Researcher: An arginine on a strand of our target, a Rieske domain-containing protein, meets two glutamates and a phenylalanine of a 63-residue minibinder.

The target is: MPEKLIDAGEASALHPGKMQRFDFGGRRILLANVAGRICAVDDTCTHEDASLSSGVLEDVWVRCPLHGSRFNVCTGQALEEPAEENLRSYPVRIEGGRILIALPEGETP

The starting binder is: SFKMAFTEVLRIAEEKGIKEAEKAVEEILKSMPNLSLEQRQMLWNAADRPNFGRRLVKEVLAQ

This is the structural model for those sequences.
């Protein structure tokens, strides 16, 4: 199969409106609960090496704590022009109460 | 049923686009409040990621 599922923690611990950081294989991933939907994007702001999970989540938008750029935490879409590049987003499944992040096969070996 | 909802969301995403499919998911979740967290997450996958959702079809239909 082209994707591998990585266990990123208990879904019930990530409450609506909250974010957390998940580190896997040198990769930092932002997890967010947007009104019951669990979403995953890269935690690193595209302009600088700032951690988005330490910023502010407003509905579906996370605001970078360094320069205020906003990103959709479910699609990775950059809202404002200074950020220019979108974040990478990851498919998320929930199984047995666990958050499972799907990573493409080319990124796990 | 969940199977019918999943395949309908996937069809909408492929034919009308992701935003229309997301609207469909919101309506489905209102009308089917007893879906499991796993099932709700699968609907969002079908709407936002139709290639990934298409690969899940066999699994969904086997439920």
């Amino acid at each position: 199969m082209p994707e591998k599922l990585i266990d990123a923690g208990e879904a019930s611990a990530l409450h609506p409106g909250k974010m957390q950081r998940f580190d896997f294989g040198g990769r930092r991933i932002l997890l967010a609960n947007v009104a019951g939907r669990i979403c995953a994007v890269d935690d690193t702001c595209t302009h600088e090496d700032a951690s988005l999970s330490s910023g502010v989540l407003e509905d579906v938008w996370v605001r970078c704590p360094l320069h205020g750029s906003r990103f959709n935490v479910c699609t990775g879409q950059a809202l404002e022009e200074p950020a220019e590049e979108n974040l990478r987003s990851y498919p998320v499944r929930i199984e047995g109460g666990r958050i499972l992040i799907a990573l493409p096969e080319g990124e796990t070996p | 049923s969940f199977k019918m909802a999943f395949t309908e969301v996937l069809r909408i995403a492929e034919e009308k686009g992701i935003k229309e499919a997301e609207k469909a998911v919101e309506e489905i979740l209102k009308s089917m409040p007893n879906l499991s967290l796993e099932q709700r997450q699968m609907l969002w996958n079908a709407a936002d990621r139709p290639n990934f959702g298409r690969r899940l079809v066999k699994e969904v239909l086997a439920q």

Modeller: That is target Arg93. Every structure and binding effect we discuss is computed, not measured.

Researcher: The first round is N45D. Binder Asn45 hydrogen-bonds to the backbone of target Val92. Is the variant predicted to be stronger?

Modeller: No, far weaker, with no reliable placement on the target. An unpaired charge near that backbone may be costly in this sequence. The start remains the working design.

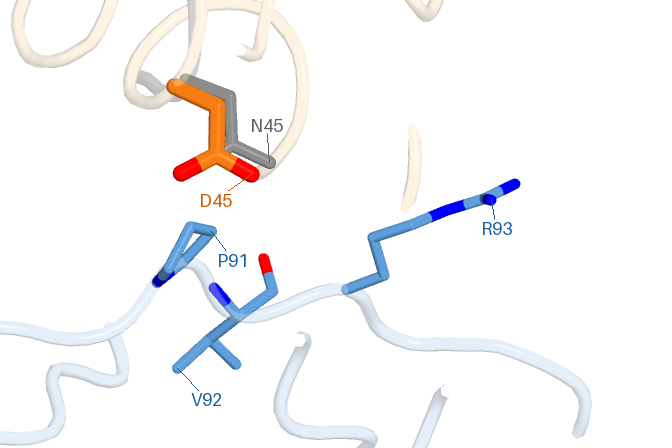
N45D beside target Pro91, Val92 and Arg93, with the old side chain gray, the new orange and target residues blue. Here and below, any dashes link polar atoms that lie close in one sampled model; the description keeps to bonds found in a majority of the models.

Researcher: N45D/R49H/R55E also changes binder Arg49, which lies against target Ser89, Tyr90 and Pro91 and hydrogen-bonds to the serine, and binder Arg55, salt-bridged to target Glu3. Is it worth keeping?

Modeller: Yes, predicted binding improves, so it becomes the working design. Asp45 keeps the backbone bond and touches target Pro91. His49 keeps the packing without the hydrogen bond, and Glu55 faces a like charge. These contacts don't explain why aspartate now works.

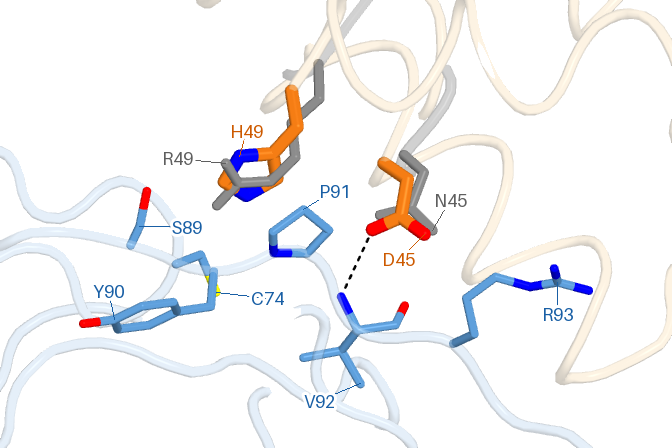
R49H and N45D with target Cys74 and Ser89 through Arg93.

Researcher: In L37F/A46V/F52Y, binder Leu37 touches target Ile94, Ala46 has no steady partner, and Phe52 rests on target Pro91, Arg93 and Ala102. Is stronger binding predicted?

Modeller: Yes, it appears stronger, and all three carry forward. Phe37 additionally reaches target Ala11 and Ile38, and Tyr52 adds target Glu3, though binder Glu38 loses its salt bridge. Broader packing may help, but no single mutation can take the credit.

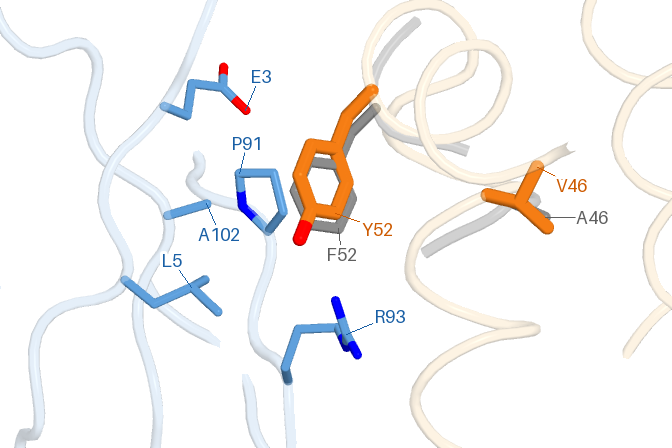
F52Y and A46V with target Glu3, Leu5, Pro91, Arg93 and Ala102.

Researcher: Q41V/Y52I/E55R replaces that tyrosine, the glutamate near target Glu3, and binder Gln41, which hydrogen-bonds to the backbones of target Ile38 and Val92. True or false: predicted binding weakens.

Modeller: True, greatly, and no dependable complex emerges. Valine's side chain cannot make those bonds, which may contribute.

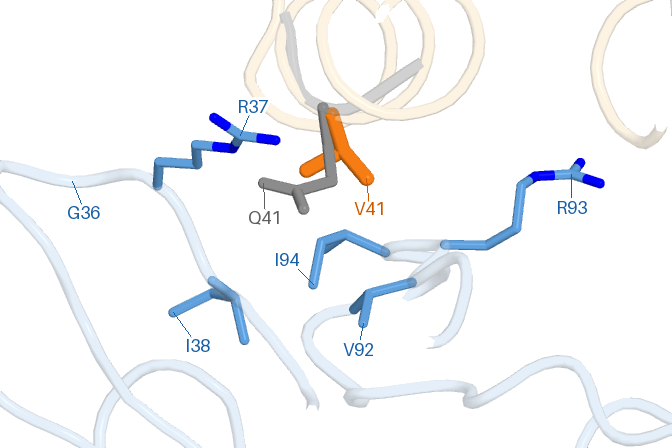
Q41V overlaid on the earlier pose, near target Ile38, Val92 and Ile94.

Researcher: Y52F alone removes the hydroxyl from the ring against target Glu3, Pro91, Arg93 and Ala102. Is it the better predicted binder?

Modeller: No, worse. The ring retains only Glu3 and Pro91, suggesting the hydroxyl helps seat it.

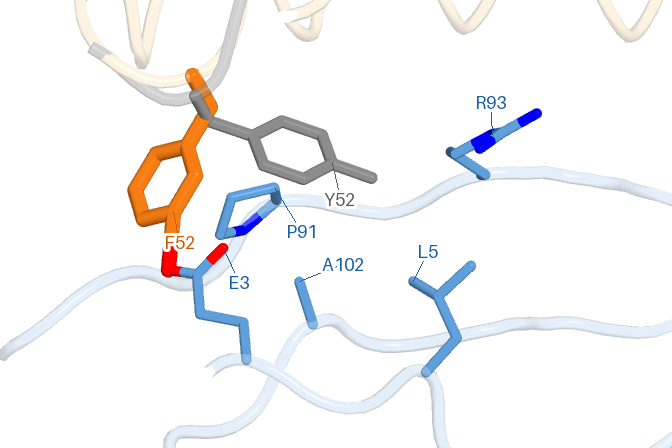
Y52F with target Glu3, Leu5, Pro91, Arg93 and Ala102.

Researcher: For E38R/M42I/E59R, binder Glu38 touches target Ile94, while Met42 grazes target Arg93 and Glu59 salt-bridges it. Is the variant modelled as stronger?

Modeller: No, far weaker. Arg38 pairs with target Glu95 and Arg59 with target Glu3, while Ile42 makes no lasting contact. Target Arg93 trades an acidic partner for a positive neighbour, which probably outweighs the new bridges.

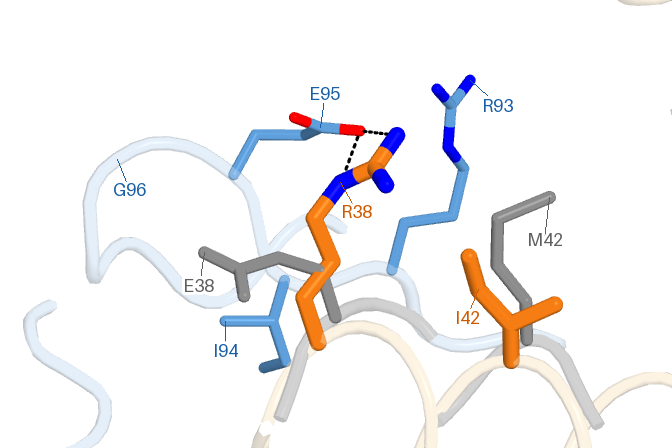
E38R and M42I with target Arg93, Ile94, Glu95 and Gly96.

Researcher: T7I/R54K changes two binder residues without steady target contacts. Would it be worth adopting?

Modeller: Yes, computed binding improves, and both stay. Neither new residue engages the target, so contacts leave the gain unexplained.

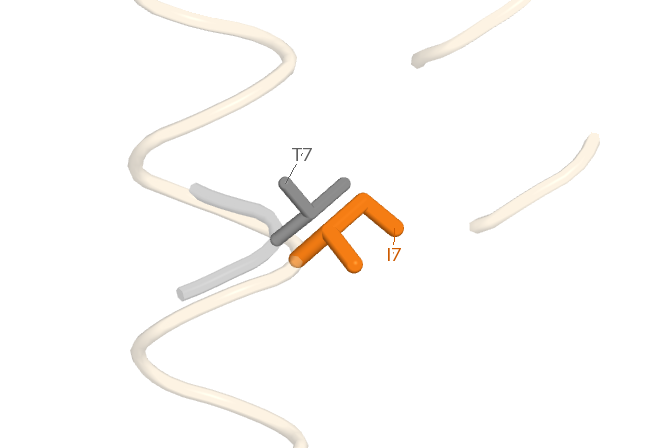
T7I, with no target residue close enough to draw.

Researcher: H49L replaces the binder's loop histidine against target Ser89, Tyr90 and Pro91. Is it predicted to bind more strongly?

Modeller: No, far more weakly, with no trustworthy bound arrangement. Arginine and histidine both sit there, so this target loop may prefer a flat, polar group to a branched hydrocarbon.

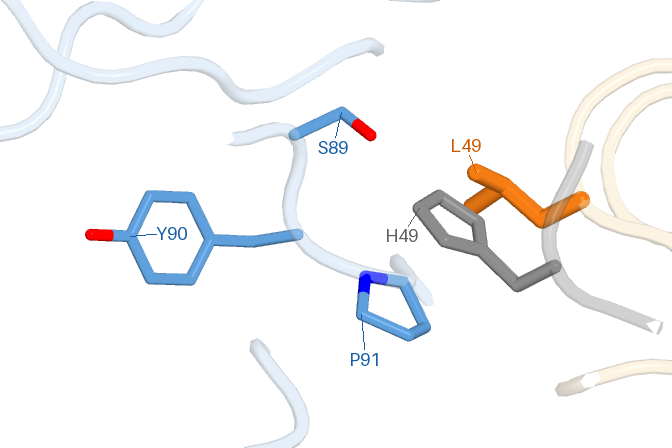
H49L with target Ser89, Tyr90 and Pro91.

Researcher: Q41I/H49L/Y52L changes that histidine, the backbone-bonding glutamine, and the tyrosine now on target Glu3, Pro91 and Ala102. True or false: modelled binding weakens.

Modeller: True, by a lot, and the placement is uncertain. H49L alone does that too, so the other mutations can't be judged separately.

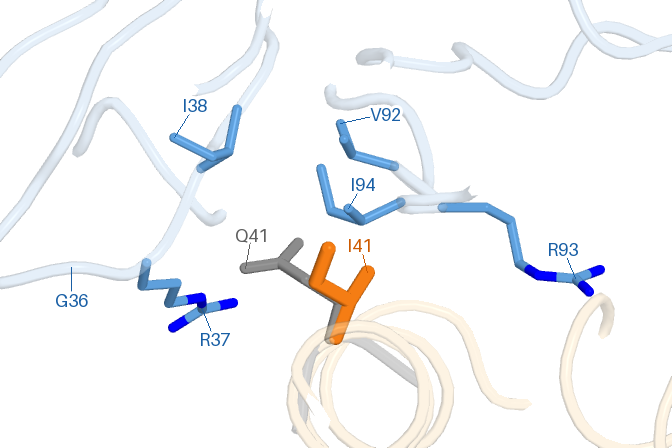
Q41I overlaid on the earlier pose, near target Ile38, Val92 and Ile94.

Researcher: F6I sits in the binder's first helix, where Phe6 has no steady target contact. Is it predicted to be better?

Modeller: Yes, better, and it joins the working design. Ile6 makes no steady contact either, but binder Leu56 now packs against target Arg93, and binder Glu55 no longer crowds target Glu3. Perhaps the helices settle differently.

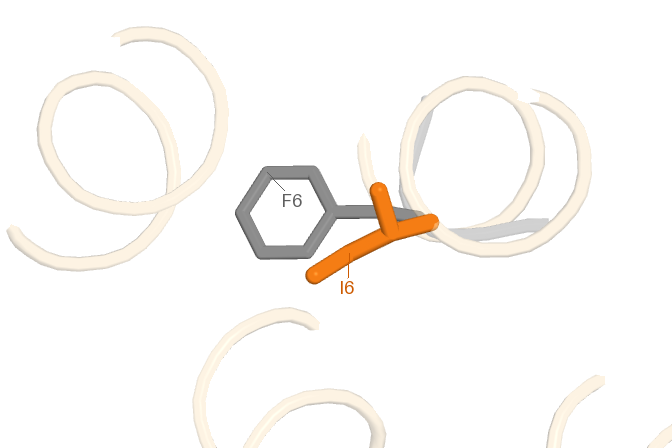
F6I, with no target residue near enough to show.

Researcher: D45N restores asparagine where binder Asp45 touches target Pro91 and Val92 and bonds to the latter's backbone. Is it a stronger binder?

Modeller: No, it's predicted weaker. Asn45 keeps the bond but loses the Val92 packing, and binder Tyr52 loses a hydrogen bond it now makes to target Arg93. Given the first round, aspartate's advantage seems to depend on its surroundings.

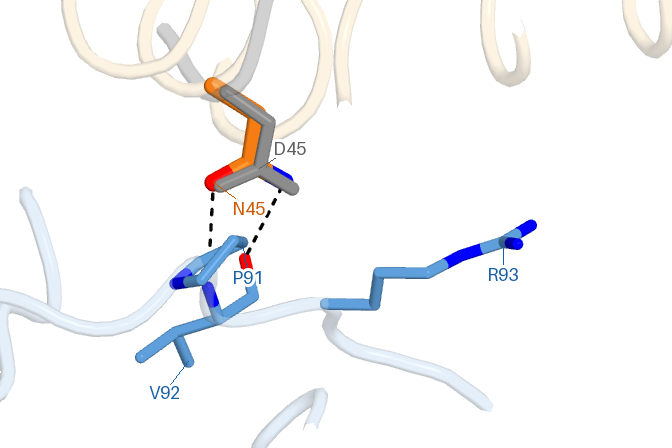
D45N with target Pro91, Val92 and Arg93.

Researcher: L56M changes the binder leucine resting on target Arg93. Is it worth keeping?

Modeller: No, predicted binding declines sharply. Methionine only brushes the arginine; its flexible chain may fit less snugly.

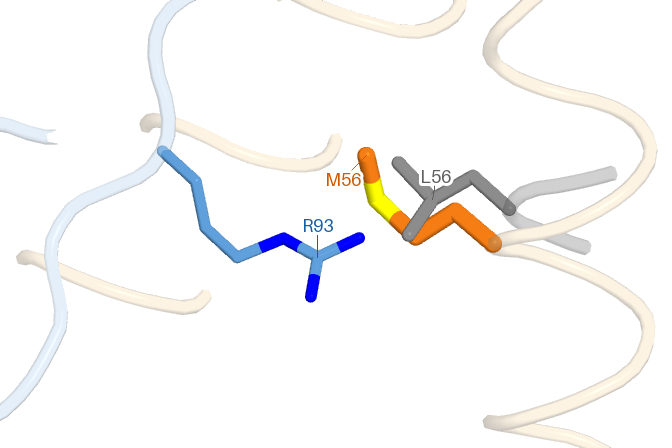
L56M beside target Arg93.

Researcher: L56A shortens that same leucine. Is stronger binding expected?

Modeller: No, it appears far weaker. Ala56 loses contact, and both the Tyr52 bond to target Arg93 and the Asp45 packing against target Val92 disappear. Leucine probably helps hold the arginine in place.

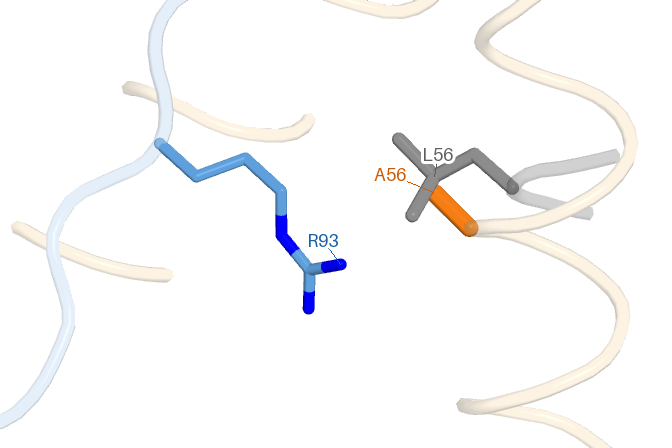
L56A beside target Arg93.

Researcher: E55D shortens binder Glu55, which just grazes target Met1. True or false: predicted binding weakens.

Modeller: False; it hardly shifts, and Glu55 stays. Asp55 sits near target Glu3, but the like charge seems tolerable, perhaps because water screens it.

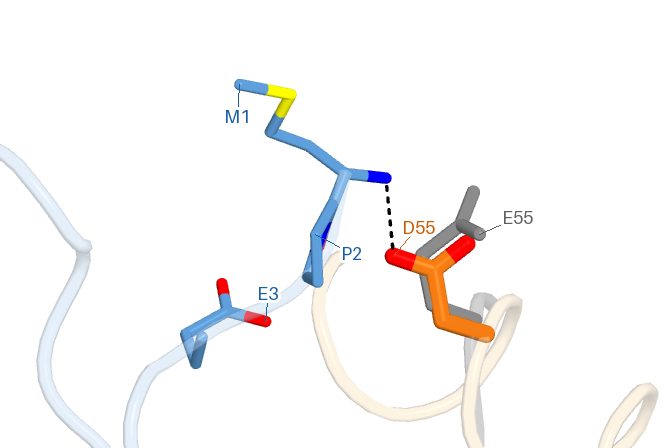
E55D with target Met1, Pro2 and Glu3.

Researcher: F37E/Y52F changes binder Phe37, on target Ala11, Ile38 and Ile94, and the tyrosine bonded to target Arg93. Is it the better predicted binder?

Modeller: No, far worse. Glu37 keeps only Ile94, and Phe52 loses the bond and its contact with target Glu3. Y52F alone hurts in an earlier round, and a charge on a hydrophobic patch probably adds to the cost.

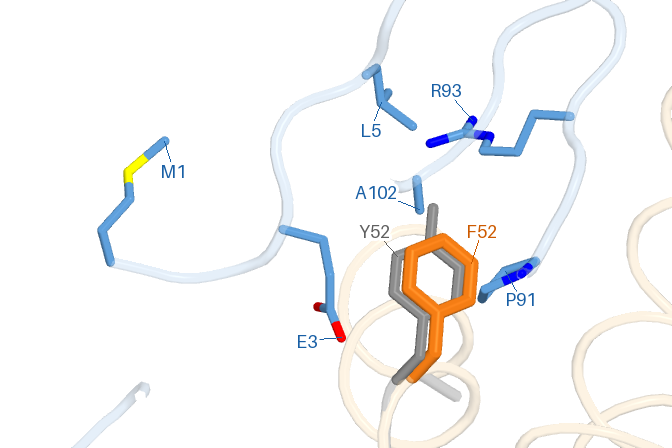
Y52F amid target residues including Glu3, Pro91, Arg93 and Ala102.

Researcher: E38R/Y52S replaces that tyrosine and binder Glu38, now touching target Ile94 and Glu95 and bonded to the Gly96 backbone. Is the variant predicted stronger?

Modeller: No, far weaker. Arg38 salt-bridges target Glu95 and Ser52 hydrogen-bonds to target Glu3, apparently too little to replace the ring packing and lost bonds.

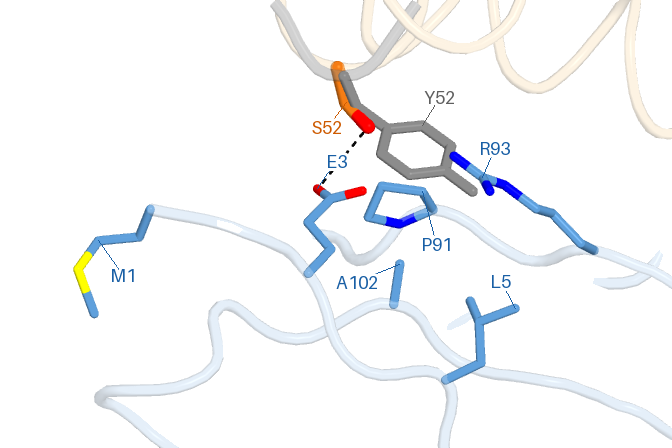
Y52S amid target residues including Glu3, Pro91, Arg93 and Ala102.

Researcher: Which design comes out best overall?

Modeller: The one carrying F6I/T7I/L37F/N45D/A46V/R49H/F52Y/R54K/R55E, predicted to bind far better than the start, with a confidently modelled interface.

Its sequence is: SFKMAIIEVLRIAEEKGIKEAEKAVEEILKSMPNLSFEQRQMLWDVADHPNYGKELVKEVLAQ

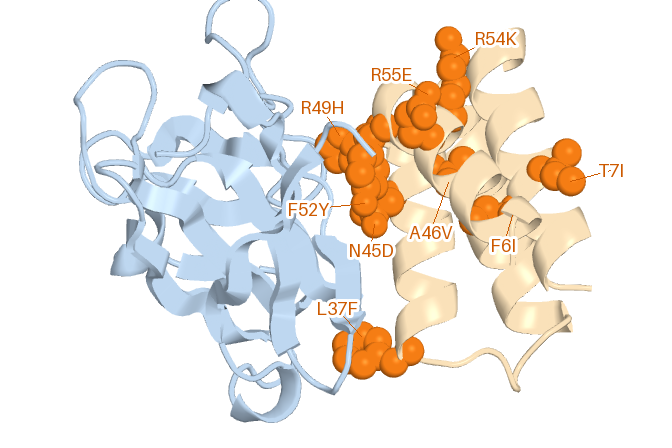
The final complex, target pale blue and binder pale orange, with side chains that differ from the start as orange spheres.

Researcher: What does this target want from a binder?

Modeller: Along the binder's third helix, the predictions favor a large hydrophobic residue at 37, over target Ala11, Ile38 and Ile94, and polar side chains that bond to the target backbone: Glu38, Gln41 and Asp45, the last only in designs that also carry His49 and Glu55. His49 covers the target loop from Ser89 to Pro91.

Around target Arg93, they favor binder Tyr52 for its ring and hydroxyl, Leu56 for packing, and Glu59 for opposite charge. Binder Glu22, Trp44 and Asp48 meet target Arg37 but are untested, and positions 37, 38, 41 and 59 change only in combinations, so those preferences are less certain.

The predictions discourage leucine at 49, methionine or alanine at 56, and replacing Tyr52. They also disfavor combinations placing a charge at 37, arginine at 38 or 59, or a hydrocarbon side chain at 41.